Researcher: The target is the copper chaperone PCu(A)C from Vitreoscilla.
Target sequence: MLKKWMAAAVLVAISASAQAQVVADAAWSRMTAATAPTGVVFMQLHNTGKEADALVSATTPVAKKVELHNHIHDNGVMRMRQVAQIEVAAEGHVTLQPGGLHVMLMGLKQPLKLQQTFPLVLKYASGRSQTVTVTVNNGEGMVSTHQKNGAHSQNEHHNHH
Starting binder: NREILEALERAMAATAKLAAKMPDANEENAPKEFKFDPEKATKRSLYELYFMLTEMYQYIKNQ

This is the structural model for those sequences.
């Protein structure tokens, strides 16, 4: 009898872990002027699961309110729209980047300074949450460690000659 | 591009100063699409304007 219950519990845990697997990474923000009332966060969203999920909200101690926005170019007019969610298809990914989807920090409590880090708590439609560490930089974005540290630079030296 | 970037910096600073003076407003029925109306400016619409000016600044700076 005990062994039947243990097998059932294992199957349920495996099934639950395979459903939605959205993970955010490469989260960055730009430094701001001393009086800036808003900030922004960009990131990558990856879904390795077989079911769609969506980013529906976020919070951070550095701002009064956090909203999800999209930047739309419409015949030479720059428009912004608040969106209710950012959907990530099964086995897909979404990039939040300048000129597109982004996390808007409204009512900054303090300016964002170069090299500062801060937490951002992400909530997904599935009921999952994730805390990411946002790195403040000078607008250059976030690149993978493999691009910076790989054999890439050694191969480039040989290839240039 | 230097004159445009300097103008944007002044506009951002002025917008931030105005937003700091505005009262908090009820945002329950705020429009989802942002269109700035200077005759009906609110703290929220000034935050949105500030952000759009910042995006324009970054776009031009990176050209």
């Amino acid at each position: 009898m005990l062994k039947k219950w243990m097998a059932a519990a294992v199957l349920v845990a495996i099934s639950a872990s395979a459903q939605a697997q959205v993970v955010a990474d490469a989260a960055w923000s730009r430094m701001t002027a001393a009086t800036a009332p808003t900030g922004v966060v960009f990131m990558q969203l990856h879904n390795t699961g077989k079911e769609a999920d969506a980013l529906v909200s976020a919070t951070t101690p550095v701002a009064k309110k956090v909203e999800l926005h999209n930047h739309i170019h419409d015949n030479g007019v720059m428009r912004m729209r608040q969106v209710a969610q950012i959907e990530v298809a099964a086995e897909g990914h979404v990039t939040l980047q300048p000129g597109g989807l982004h996390v808007m920090l409204m009512g900054l409590k303090q300016p964002l300074k170069l090299q500062q880090t801060f937490p951002l708590v992400l909530k997904y439609a599935s009921g999952r949450s994730q805390t990411v560490t946002v790195t403040v930089n000078n607008g250059e974005g976030m690149v993978s460690t493999h691009q910076k540290n790989g054999a890439h630079s050694q191969n480039e030296h040989h290839n240039h000659h | 591009n230097r004159e445009i970037l300097e103008a944007l910096e002044r506009a951002m600073a002025a917008t931030a100063k105005l937003a700091a003076k505005m009262p908090d407003a009820n945002e329950e029925n705020a429009p989802k699409e942002f269109k700035f109306d200077p005759e009906k400016a609110t703290k929220r619409s000034l935050y949105e304007l500030y952000f759009m000016l910042t995006e324009m600044y970054q776009y031009i700076k990176n050209q």
Every structure and binding outcome discussed here is a computational prediction; no laboratory measurement went into any of it. Trial 1 applies D24E + K35V + T54N to the starting design, which is the first template. Claim: this variant and the template bind the target about equally. True or false?

Modeller: False; the variant is predicted to bind better. Binder residue 24 sits in the loop between the helices. D24 only comes near the target's K64, while E24 forms a salt bridge with it, probably because glutamate's side chain is longer. V35, also in the loop, touches the target no more than K35 did, and N54 on helix 2 skims the target's R30 as T54 did. The three arrive together, so the gain can't be assigned to one. All three carry forward.

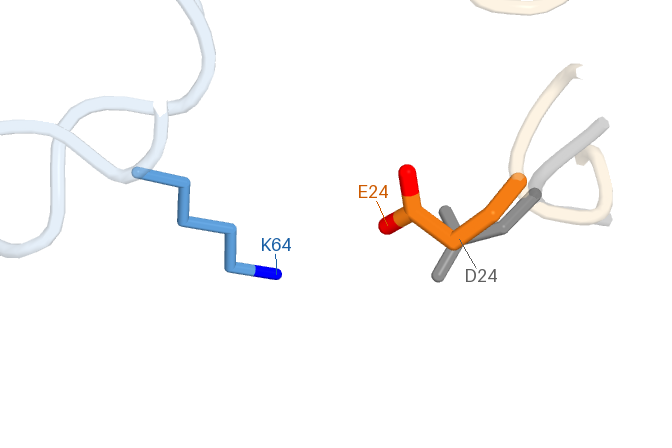
D24E in the binder's loop, with the old side chain in gray, the new one in orange and the target's K64 in blue. Each close-up shows one of several predicted models, with close polar atoms joined by dashes; only those that persist from model to model count as bonds in the text.

Researcher: Trial 2 is E33S + E48D. Report the expected binding outcome relative to the template.

Modeller: Likely impaired. E33, in the loop, lies close to the target's R81, and S33 stays near it without a firm contact. On helix 2, D48 still rests against the target's M80, as E48 did. Nearby, the binder's K32 loses its packing on the target's Q82, and R44 loses its hydrogen bond to that residue. One plausible reason is that serine gives up a negative charge beside an arginine. The template is unchanged.

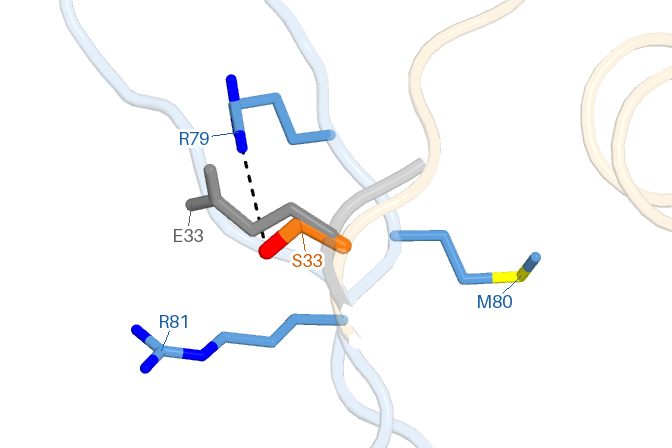
E33S in the loop, near the target's R79, M80 and R81.

Researcher: Trial 3 is E27D + E48L. What would you expect if it were tested against the target?

Modeller: Expect stronger binding, probably. In the loop, E27 has a salt bridge with the target's K65, and the shorter D27 largely lets it go. On helix 2, E48 touches only the target's M80, whereas L48 packs against M80, M104 and M106. Leucine is greasy, as methionine is, so it plausibly suits this patch better than a charged glutamate. The pair was tried together, so that remains an inference. Both replacements join the template.

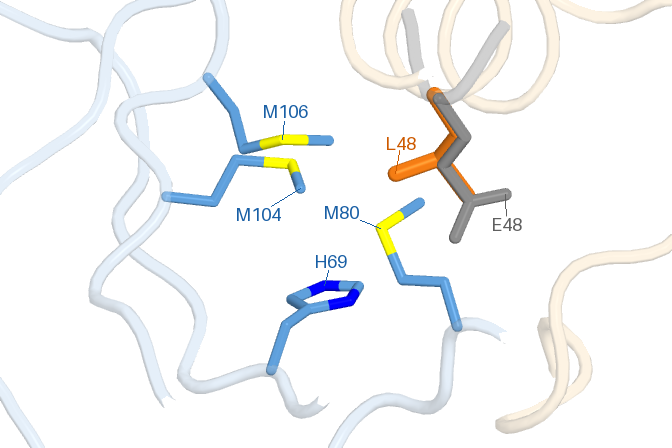
E48L on helix 2, facing the target's H69, M80, M104 and M106.

Researcher: Trial 4 is A16P + M52I. Claim: this variant and the template bind about equally. True or false?

Modeller: False; the variant is predicted to bind worse. On helix 1, P16 keeps A16's contacts with the target's T35 and P37. On helix 2, I52 holds on to the target's M80 but loses M52's contact with H71. Proline also tends to disturb helices, which may contribute, though the contacts don't show it. The template stays as it was.

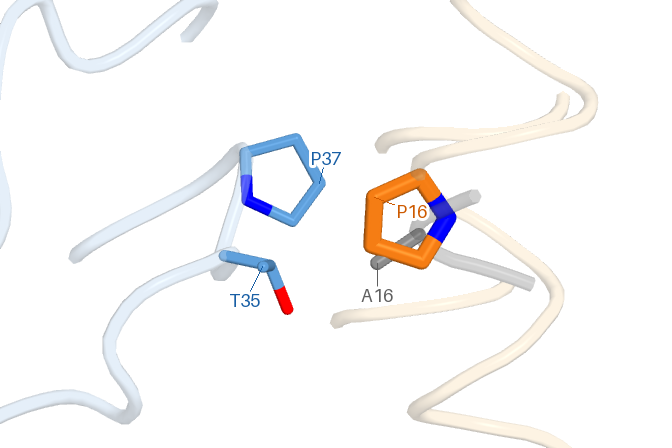
A16P on helix 1, beside the target's T35 and P37.

Researcher: Trial 5 is K32E + Y50R + Q58R. Report the expected outcome relative to the template.

Modeller: Likely impaired, and by a wide margin. E32 keeps the loop's backbone hydrogen bond with the target's Q82 but not the side-chain packing there. On helix 2, R50 still lies against the target's A36 and P37, as Y50 does. R58 still packs on the target's R30, but now sets one positive charge against another, a likely source of repulsion. New contacts from the binder's L48 and Y59 don't rescue the prediction. Nothing carries forward.

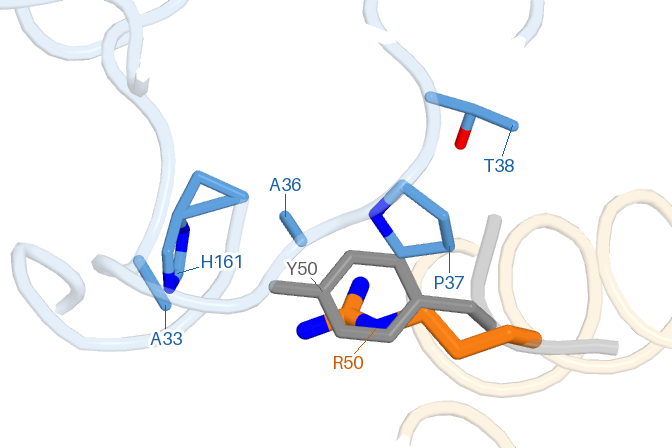
Y50R on helix 2, near the target's A33, A36, P37 and T38.

Researcher: Trial 6 is K21E + E24D + Y59R. What would you expect if it were tested?

Modeller: Expect roughly unchanged binding. Residue 21, on helix 1, has no steady target contact with either side chain. D24 loses the salt bridge that E24 makes with the target's K64, probably because aspartate is shorter. At the end of helix 2, R59 merely grazes the target's H73 and M78, where Y59 touches nothing steadily. The contacts don't show whether something offsets the lost salt bridge or whether it matters little. With no predicted gain, the template stands.

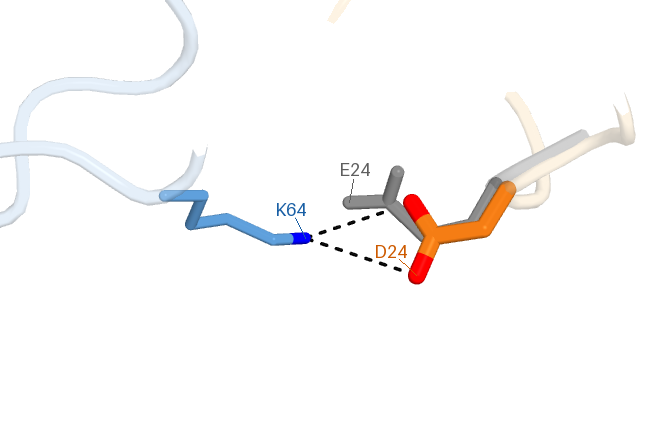
E24D in the loop, with the target's K64.

Researcher: Trial 7 is K32E + E33D + R44N. Claim: this variant and the template bind about equally. True or false?

Modeller: False; the variant is predicted to bind worse. E32 loses K32's backbone hydrogen bond and packing with the target's Q82. D33 keeps a salt bridge with the target's R81 and adds one with R79. On helix 2, R44 pairs with the target's E67 and hydrogen-bonds to Q82; N44 does neither, though it packs on M106. Losing the positive charge opposite E67 is a reasonable suspect, but not an isolated one. The template is kept.

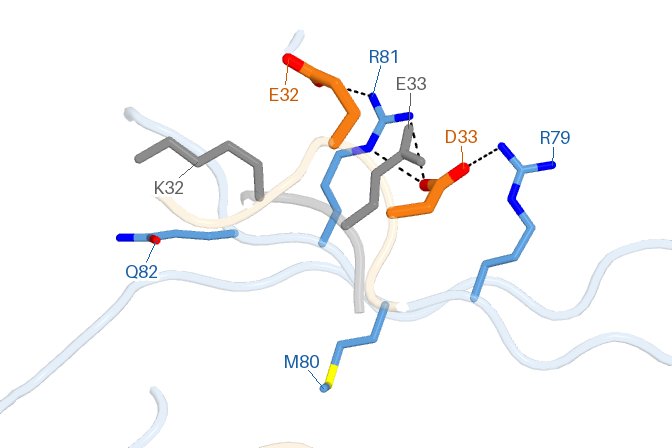
K32E and E33D in the loop, near the target's R79, M80, R81 and Q82.

Researcher: Trial 8 is E33Q + R44P. Report the expected outcome relative to the template.

Modeller: Likely impaired, severely. Q33 stays on the target's R81, exchanging E33's salt bridge for a hydrogen bond. P44 has no steady target contact, so R44's links to the target's E67 and Q82 both vanish, and the binder's L48 slips off M106. Proline cannot supply the charge that E67 was paired with, which probably counts heavily. The template is unchanged.

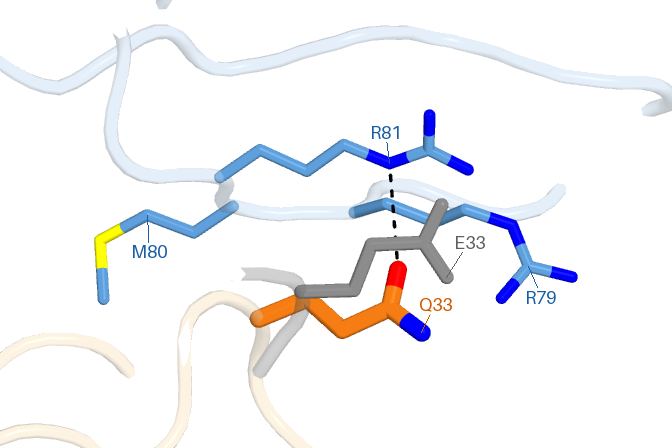
E33Q in the loop, with the target's R79, M80 and R81.

Researcher: Trial 9 is R44T + Q58D. What would you expect if it were tested?

Modeller: Expect much weaker binding, likely. T44 drops the salt bridge with the target's E67 and the hydrogen bond to Q82, only skimming M106. Further along helix 2, D58 keeps Q58's packing on the target's R30 and gains a salt bridge with it. That new pairing evidently doesn't make up the deficit, perhaps because threonine leaves E67 without a partner. Neither replacement is adopted.

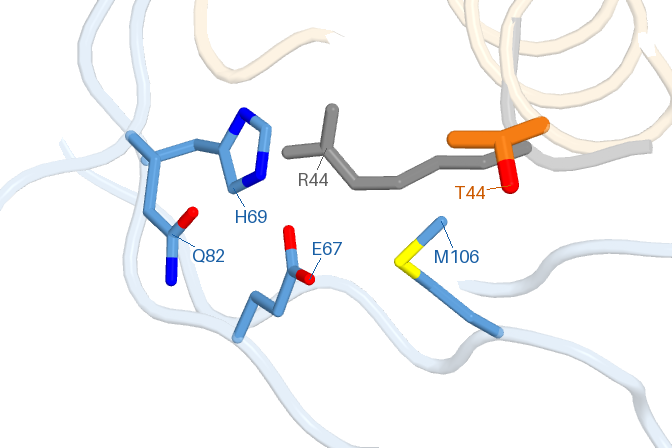
R44T on helix 2, near the target's E67, H69, Q82 and M106.

Researcher: Trial 10 is A16F + F51Y + M52L. Claim: this variant and the template bind about equally. True or false?

Modeller: False; the variant is predicted to bind worse. Yet F16 keeps A16's contacts with the target's T35 and P37 and adds A36. Y51 retains F51's packing on V40, M80, H102 and M104, and gains hydrogen bonds to H71 and H102. The only listed loss is the contact with H71 that M52 makes and L52 doesn't. These contacts don't really explain the decline. The template remains.

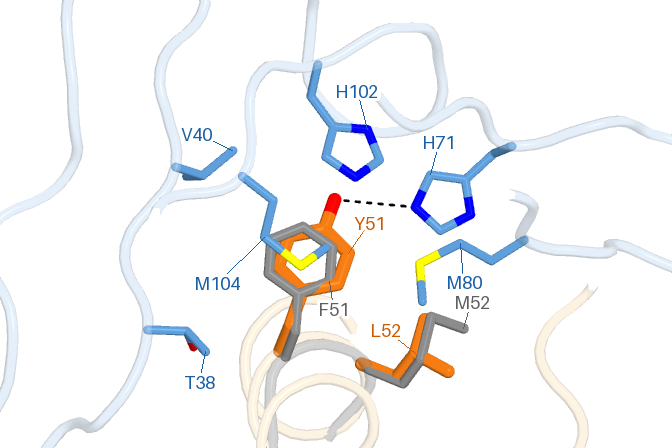
F51Y and M52L on helix 2, against the target's V40, H71, M80, H102 and M104.

Researcher: Trial 11 is K32Q + E33G + F34A. Report the expected outcome relative to the template.

Modeller: Likely impaired. All three sit side by side in the loop. Q32 still packs on the target's Q82 but loses the backbone hydrogen bond. G33 gives up the salt bridge with R81. F34 packs on the target's M80 and shares a backbone hydrogen bond with it; A34 keeps neither. Alanine is probably too small to replace the phenyl ring, though the other two losses may matter as well. The template holds.

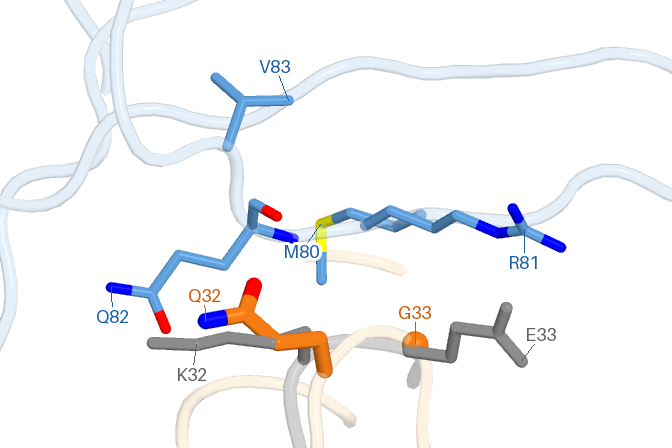
K32Q and E33G in the loop, near the target's M80, R81 and Q82.

Researcher: Trial 12 is E24L + F34G. What would you expect if it were tested?

Modeller: Expect weaker binding, likely. L24 cannot form a salt bridge with the target's K64, and G34 only brushes M80, without F34's packing or backbone hydrogen bond. The binder's E33 and M52 also lose their packing on the target's R81 and H71. Glycine has no side chain to cover M80, a likely part of the cost. Nothing is carried forward.

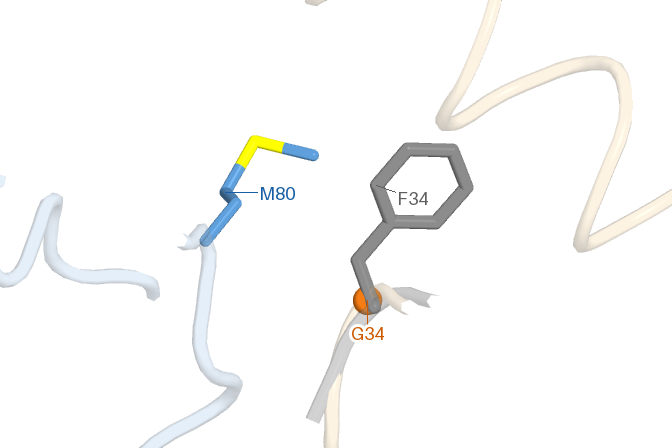
F34G in the loop, at the target's M80.

Researcher: Trial 13 is K32L + R44S + Y47F. Claim: this variant and the template bind about equally. True or false?

Modeller: False; the variant is predicted to bind far worse. L32 keeps the backbone hydrogen bond with the target's Q82 but not the packing. F47, on helix 2, keeps all of Y47's contacts: P37, T38, M106 and G107. S44 loses R44's links to E67 and Q82, and its missing positive charge is the likeliest culprit. The template stays put.

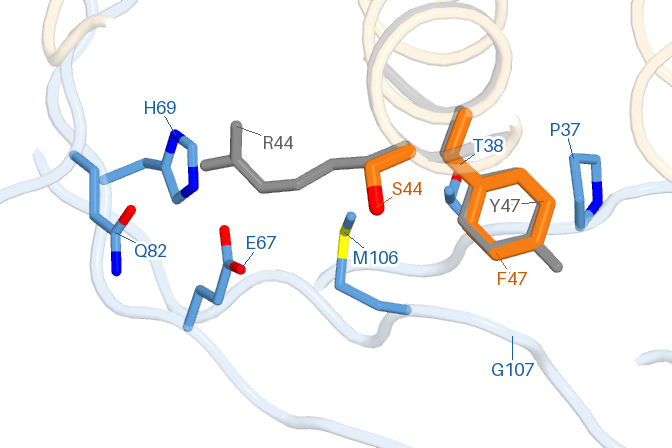
R44S and Y47F on helix 2, near the target's P37, T38, E67, Q82 and M106.

Researcher: Trial 14 is E33D + R44P + F51W. Report the expected outcome relative to the template.

Modeller: Likely impaired, again by a wide margin. D33 keeps its salt bridge with the target's R81. W51 still covers M80, H102 and M104, trading V40 for H71, while the binder's M52 lets go of H71. P44 touches nothing steadily, leaving E67 unpaired, which plausibly weighs most. The template is retained.

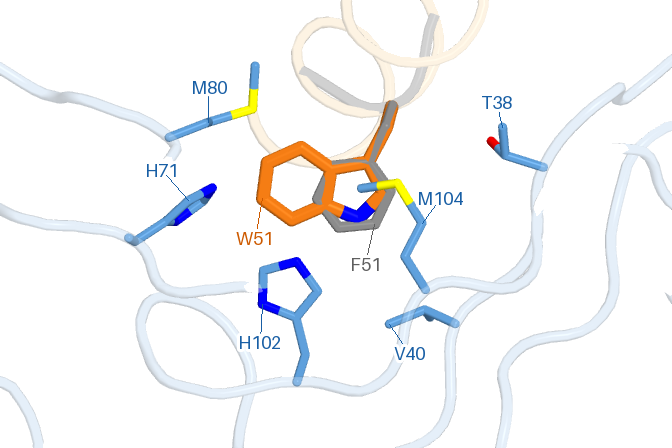
F51W on helix 2, against the target's V40, H71, M80, H102 and M104.

Researcher: Trial 15 is E33F + Y50Q + E55W. What would you expect if it were tested?

Modeller: Expect far weaker binding, likely. F33 packs on the target's I72, R79 and R81, but without a salt bridge. Q50 stays on P37, loses A36 and hydrogen-bonds to T38. On helix 2, E55 pairs with the target's R30; W55 moves to H71 and M78 instead. Two negative charges facing arginines disappear together, which may explain the drop. The template is unaltered.

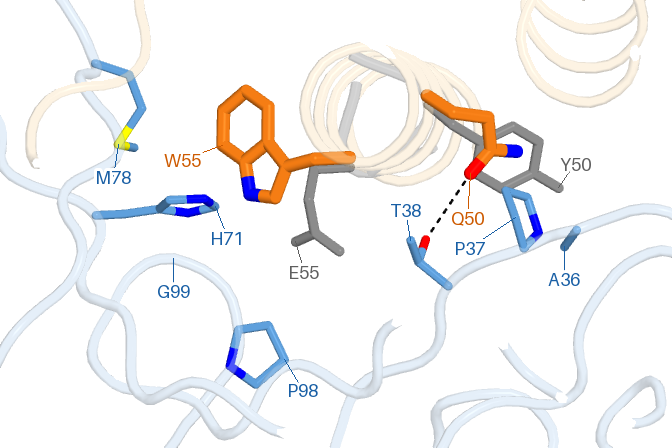
Y50Q and E55W on helix 2, near the target's P37, T38, H71 and M78.

Researcher: Trial 16 is K32R + Y50D + Q58F. Claim: this variant and the template bind about equally. True or false?

Modeller: False; the variant is predicted to bind worse. R32 preserves K32's backbone hydrogen bond and packing at the target's Q82, and F58 still packs on R30. D50 keeps P37 and gains a hydrogen bond to T38, but loses A36, and the binder's L48 loses M106. A small, charged aspartate is probably a poorer partner for proline than a tyrosine ring. The template doesn't change.

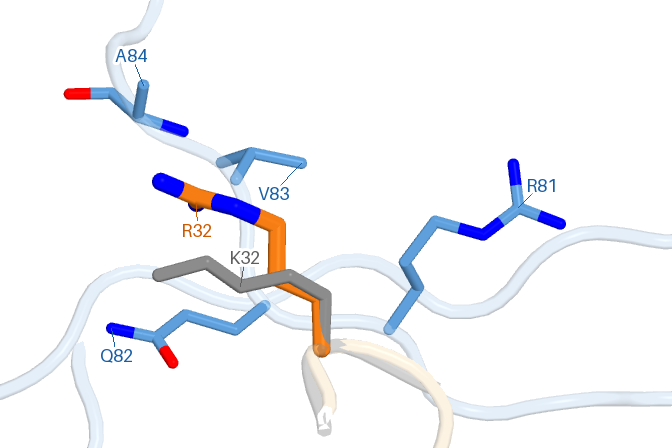
K32R in the loop, near the target's R81 and Q82.

Researcher: Which design is the overall best, then?

Modeller: The template from trial 3, carrying D24E, K35V, T54N, E27D and E48L. It is predicted to bind far better than the starting design.
Final binder: NREILEALERAMAATAKLAAKMPEANDENAPKEFVFDPEKATKRSLYLLYFMLNEMYQYIKNQ

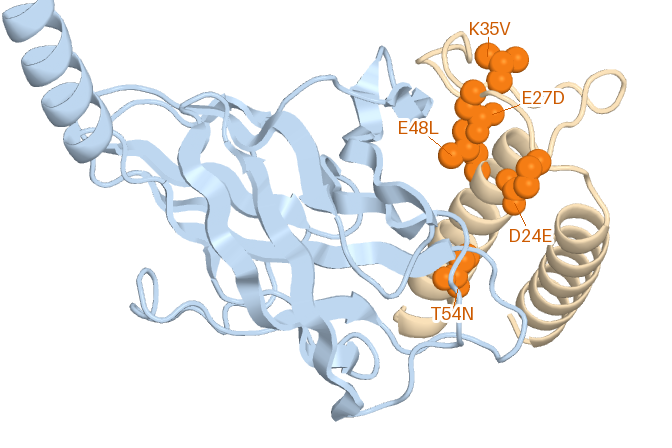
The whole final complex, with the target in pale blue, the binder in pale orange and the side chains changed from the start as orange spheres.

Researcher: What does this target want from a binder?

Modeller: The predictions favor a greasy centre with matched charges around it. On helix 2, F51 and L48 cover the target's methionines, with M52 alongside; keep these large and hydrophobic. Y47 and Y50 lie against P37, and all three non-aromatic replacements at 50 sat in weaker variants. In the loop, F34 should stay large enough to cover M80.

Around that centre, R44 wants to remain positive opposite E67. Every variant that replaced it was predicted to be worse, most of them far worse, though always alongside other changes. E33 and E55 suit the arginines R81 and R30, but an acid at 33 didn't save variants that had lost R44. Avoid adding positive charge at 58, near R30. E24's bridge to K64 looks helpful but perhaps dispensable, since a variant without it came out about even. At 16, small alanine is the safer choice, as both proline and phenylalanine appeared in weaker variants. Because replacements were tested in groups, these are leanings rather than proofs.